# Shaping a minibinder for a bacterial FeoA-like protein

Our target was a bacterial protein containing a ferrous iron transporter FeoA-like domain. The site we will look at was mostly helical, with a few adjoining loops.

Here is the target sequence: MLSQKAEEILELLWVTTQEEPGQTVELKNEEYSPESPEIEELSKLGFVKYEGKNLVLQGEGLKEAESVVRRHRLAERLMIDVFDIREGFMEENACRFEHLLREEVEENVCTLLGHPRECPHGKPIPIGPCCKRTTYEVKSAVLSLCELSPGHRGRVAYLRTGNSQRLQKLLTLGILPGVEVEMLQRFPSFVFRIGHSQMAVDREMAEGIHIRRQLVNREERS

And here is the starting binder, 64 residues long: MTLAERRRQFVDLLTELFVKTRGVTPAEARASAEEIFDYLIPGASPEQQDRLIESLREAVRRNQ

Every structure and every effect on binding was computed, and none was measured. Each candidate was compared with the reference, meaning the best design so far.

## 1. Position 22

We begin with R to K at position 22, in the binder's first helix. The starting design could not be placed reliably on the target, so R22 had no contacts to inspect. The predicted effect was negative. The candidate's placement was also uncertain, leaving no structural explanation.

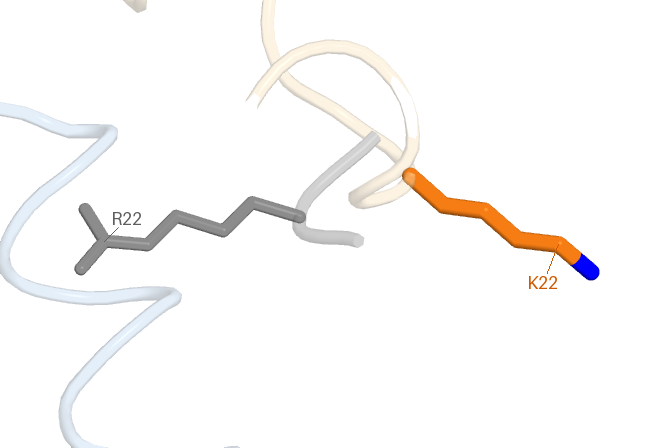
R to K at position 22, old binder overlaid on the new pose, with the old side chain gray, the new orange, and no target residues (blue in close-ups) near enough to draw. Dashes in these pictures mark polar contacts in a single prediction; the text counts only contacts that most of the models share.

## 2. Position 43

Next came G to P at position 43, a loop residue likewise without reliable contacts. The predicted effect was strongly positive, and this candidate became the reference. P43 rested against target E104. Proline restricts the backbone, so it may have steadied the loop between the second and third helices.

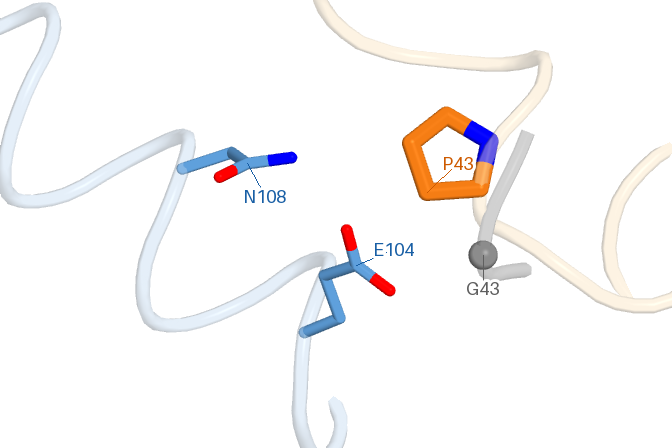
G to P at position 43, with target E104 and N108.

## 3. Positions 22, 32 and 39

This candidate combined R to Y at position 22 with, in the second helix, S to A at position 32 and Y to L at position 39. R22 had a salt bridge with target D84, while S32 only grazed the target. Y39 lay against target L112, L176 and P177, hydrogen bonding to the N108 backbone.

Together they had a strongly negative predicted effect. No reliable pose remained, perhaps because tyrosine lacked arginine's charge and leucine lacked tyrosine's hydroxyl.

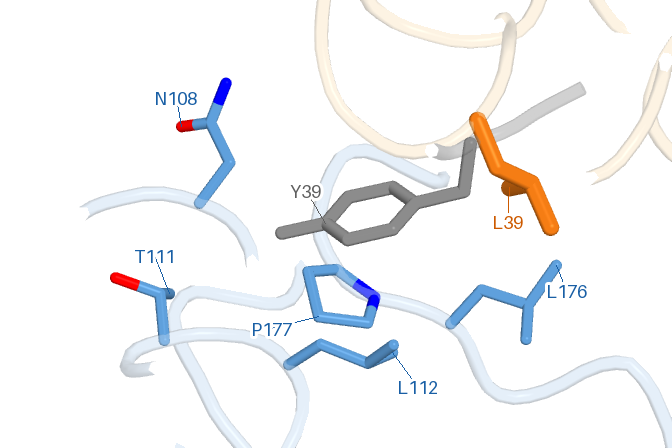
Y to L at position 39, with target N108, L112, L176 and P177.

## 4. Position 17

Now consider L to V at position 17, where the first helix brushed target F83 and I85. The predicted effect was about neutral, and the reference stayed. V17 touched target D84, and binder L40 reached target F83. This peripheral position apparently tolerated a smaller hydrophobic side chain.

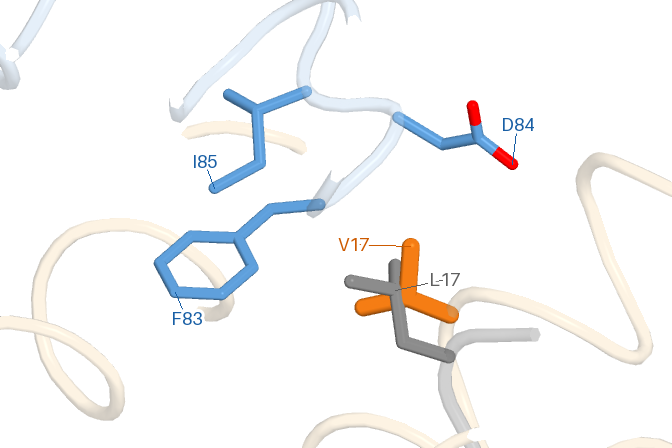
L to V at position 17, beside target F83, D84 and I85.

## 5. Positions 51, 58 and 62

The third helix received R to K at position 51, E to Q at position 58 and R to I at position 62. R51 had hydrogen bonded to target H99, E58 had touched target R96, and R62 had formed a salt bridge with target E92.

The predicted effect came out negative. Q58 hydrogen bonded to target R96, but K51 lost the H99 bond and I62 made only glancing contacts. Losing the H99 and E92 links may have outweighed the gain.

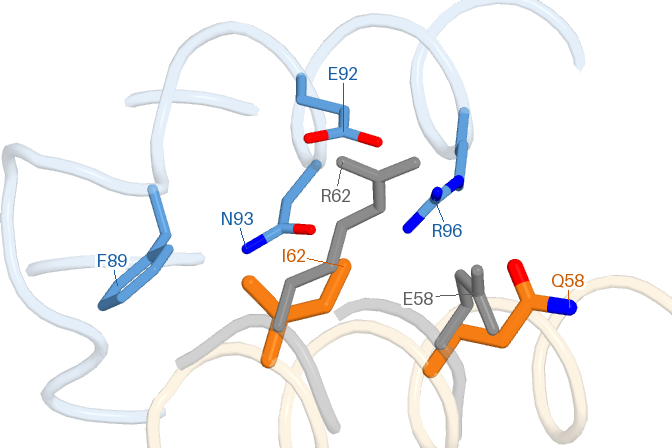
R to I at position 62 and E to Q at position 58, with target F89, E92, N93 and R96.

## 6. Position 18

What about F to P at position 18? In the first helix, F18 had leaned on target F83. The mutation had a large negative predicted effect, and the binder could no longer be placed with confidence. Proline removed an aromatic ring and, lacking a backbone amide hydrogen, probably disturbed the helix too.

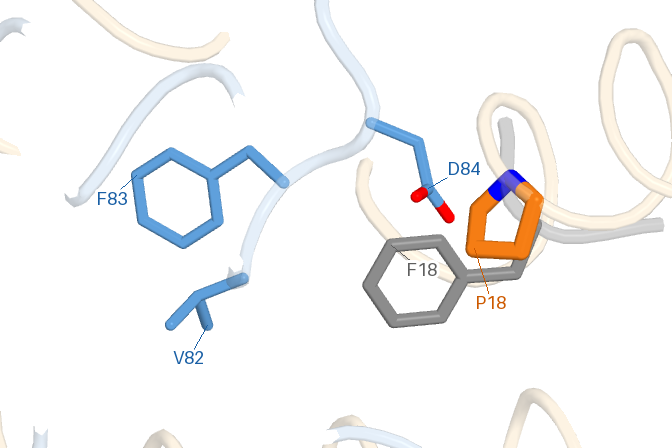
F to P at position 18, overlaid on the reference pose, with target V82, F83 and D84.

## 7. Positions 48, 52 and 58

Back in the third helix came Q to D at position 48, L to V at position 52 and E to R at position 58. Q48 had hydrogen bonded to the backbone of target L100, L52 had covered target F97 and L100, and E58 had touched target R96.

With a positive predicted effect, all three were carried forward. D48 formed a salt bridge with target R102, V52 kept both hydrophobic partners, and binder I36 and L40 now met target F83. These gains plausibly offset placing R58 beside the similarly charged target R96, though no mutation was tested alone.

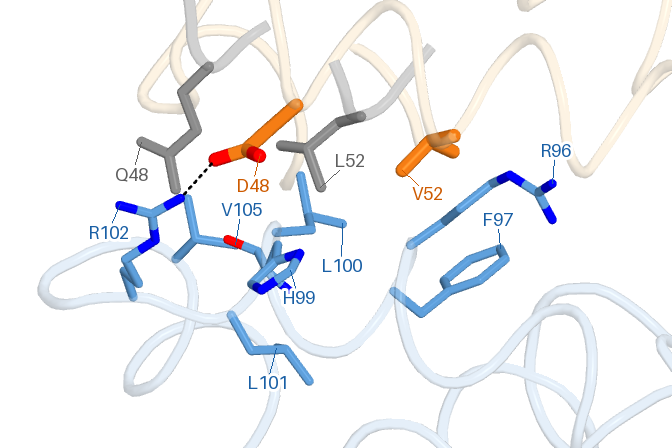
L to V at position 52 and Q to D at position 48, with target F97, H99, L100 and R102.

## 8. Positions 40, 54 and 62

Here the mutations were L to S at position 40, E to I at position 54 and R to A at position 62. L40, in the second helix, had contacted target F83 and V109. E54 had skimmed target R96, and R62 had paired with target E92.

The predicted effect was sharply negative. The binder sat differently, with S40 against target F97 and neither I54 nor A62 in steady contact. Losing both hydrophobic bulk and a salt bridge probably undermined the earlier arrangement.

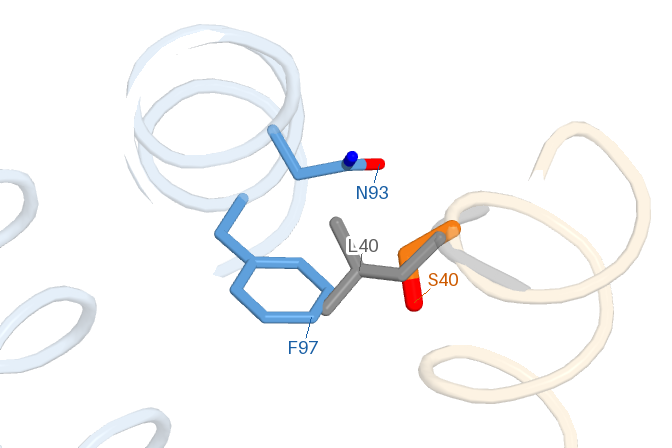
L to S at position 40, old binder overlaid on the new pose, with target N93 and F97.

## 9. Positions 14, 35 and 56

Each helix then took one mutation: L to N at position 14, E to Q at position 35 and L to R at position 56. Both leucines had pressed against target F83, and E35 against target G174 and L176.

This combination had a strongly negative predicted effect and gave no dependable pose. Polar side chains were probably poor replacements for leucines around an aromatic ring.

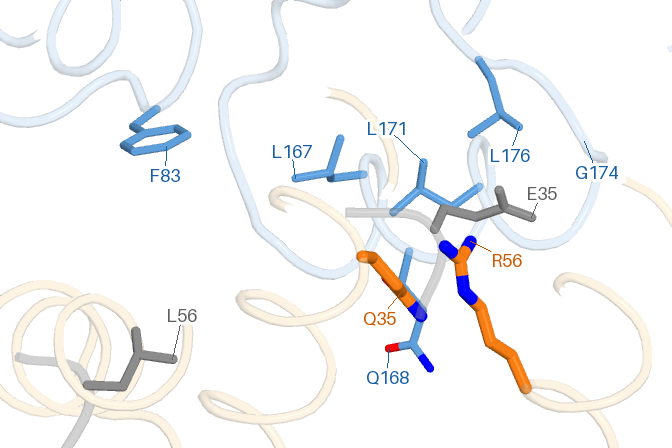
E to Q at position 35 and L to R at position 56, with target F83, G174 and L176.

## 10. Positions 39, 48 and 62

Now take Y to R at position 39, D to P at position 48 and R to D at position 62. Y39 had hydrogen bonded to target N108, while D48 and R62 had paired with target R102 and E92, respectively.

The predicted effect was negative by a wide margin. The pose shifted, and none of the new residues held a steady target contact. Removing several polar links, and bringing an acid toward E92, may explain why.

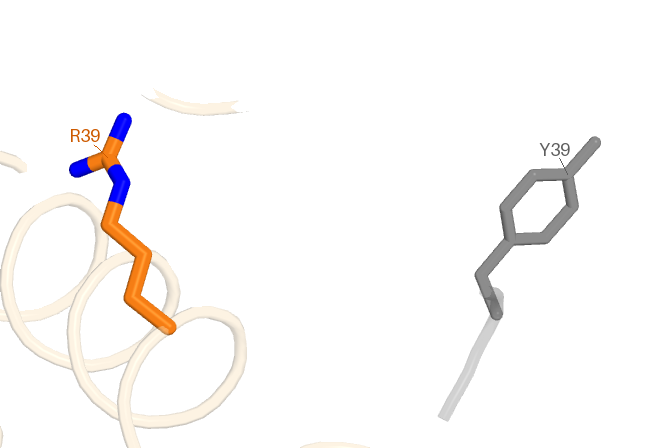
Y to R at position 39, old binder overlaid on the new pose, with no target residue near enough to draw.

## 11. Positions 10, 22 and 39

This candidate carried F to L at position 10, R to H at position 22 and Y to S at position 39. F10, in the first helix, had touched target F83. R22 had bonded to target V82, D84 and Q168, and Y39 had rested on target N108, L112 and P177.

A large negative predicted effect followed, with no trustworthy placement. All three replacements were smaller and may have fallen short of their partners.

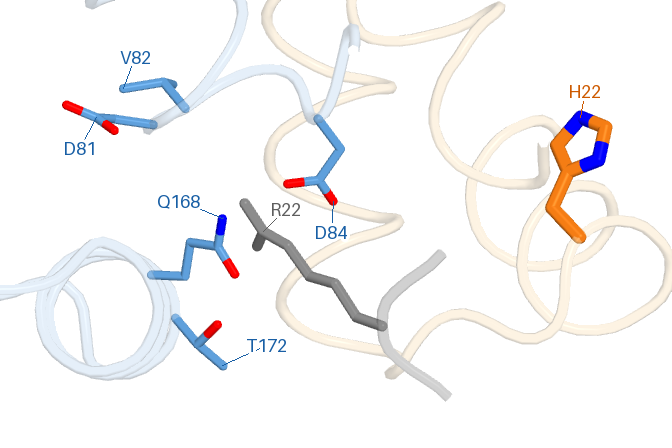
R to H at position 22, overlaid on the reference pose, with target V82, D84 and Q168.

## 12. Positions 40, 43 and 58

Next were L to E at position 40, P to Y at position 43 and R to Y at position 58. L40 had met target F83 and V109, P43 target E104 and V105, and R58 target R96.

The predicted effect proved strongly negative, and the pose became uncertain. Likely causes were a charge in a hydrophobic patch and the loss of proline's rigidity.

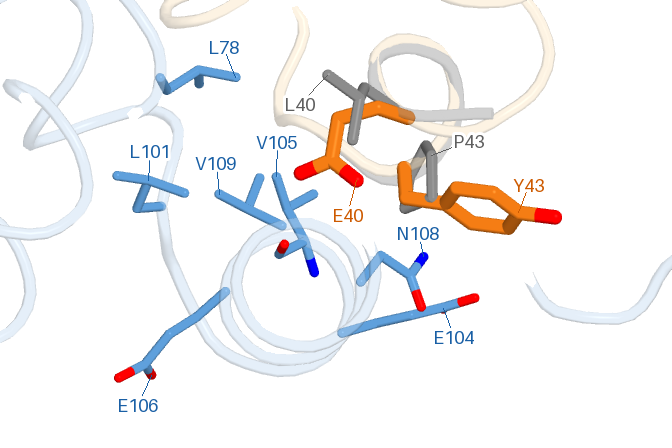
L to E at position 40 and P to Y at position 43, overlaid on the reference pose, with target E104, V105 and V109.

## 13. Positions 35, 51 and 58

Three charges were reversed: E to R at position 35, R to E at position 51 and R to E at position 58. E35 had touched target G174 and L176, and both arginines had lain against target R96.

The predicted effect was positive, making this the new reference. R35 kept the same neighbours, E51 and E58 both formed salt bridges with target R96, and binder S55 gained a hydrogen bond to it. Complementary charge around R96 was the likely reason, although the individual contributions were not separated.

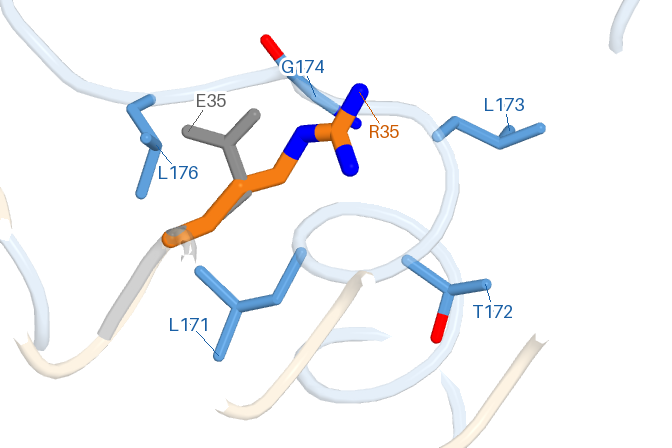
E to R at position 35, with target T172, G174 and L176.

## 14. Positions 22, 39 and 59

Then came R to V at position 22, Y to W at position 39 and A to L at position 59. R22 had bonded to target V82, D84 and Q168, and Y39 to target N108. A59, in the third helix, had touched target F89.

Their joint predicted effect was strongly negative. W39 kept a hydrogen bond to N108, but V22 lost arginine's polar links and L59 made only faint contacts. Binder F18 and T21 also lost interactions at target F83 and D84, suggesting that the first helix had loosened.

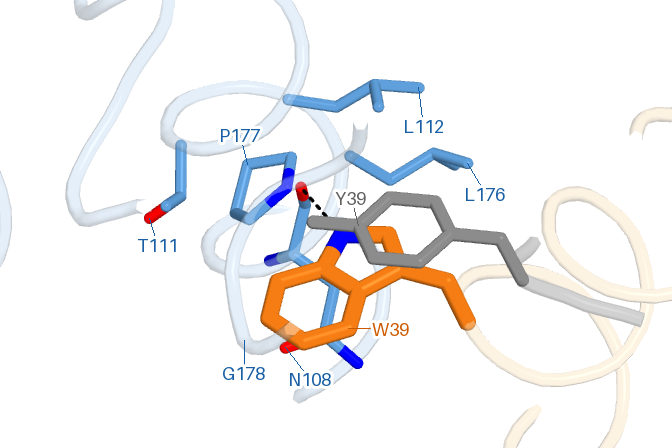
Y to W at position 39, with target N108, T111, L112 and P177.

## 15. Positions 21, 32 and 39

This candidate joined T to E at position 21, S to A at position 32 and Y to L at position 39. T21 had hydrogen bonded to target D84, S32 had touched target T172, and Y39 had bonded to target N108.

The predicted effect was heavily negative. In an altered pose, E21 paired with target R86, A32 had no steady contact, and L39 touched only target L176. Repulsion from D84 and the missing tyrosine hydroxyl may both have contributed.

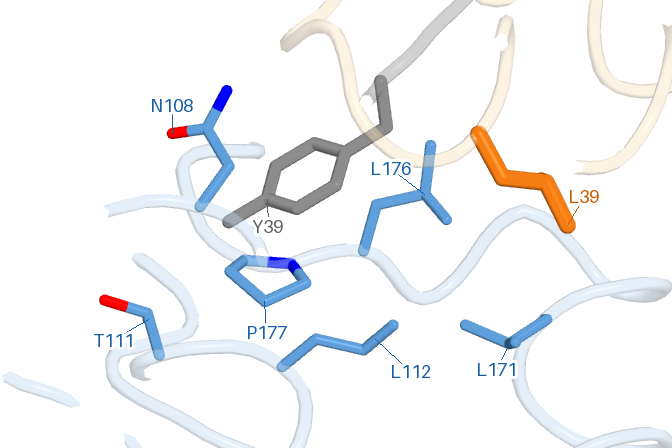
Y to L at position 39, with target N108, L112, L171 and L176.

## What the predictions favored

The best design was candidate 13, predicted to be far better than the start. It carried R35, P43, D48, E51 and V52, with position 58 back at its original E.

Here is its sequence: MTLAERRRQFVDLLTELFVKTRGVTPAEARASAERIFDYLIPPASPEDQDEVIESLREAVRRNQ

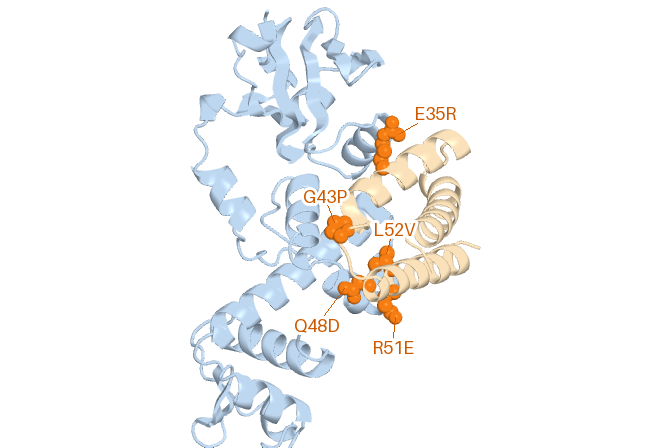
The final complex, target pale blue and binder pale orange, with side chains differing from the start as orange spheres.

So what did this target want? The predictions favored hydrophobic side chains around target F83, supplied by binder F10, L14, F18, I36, L40 and L56, with V52 covering target F97 and L100. They favored proline at position 43, the only mutation that helped on its own.

Around that core they favored complementary charges: binder R22 for target D84, R62 for target E92, and E51 and E58 for target R96. Binder D48 sat against target H99 and L100, while Y39 offered a ring to target L112 and P177 and a hydrogen bond to the N108 backbone.

They disfavored polar residues around target F83, proline at binder position 18, an acid at position 21, and the replacements tried for R22, Y39 and R62. Most of those warnings came from combined mutations, so treat them as inferences about each position.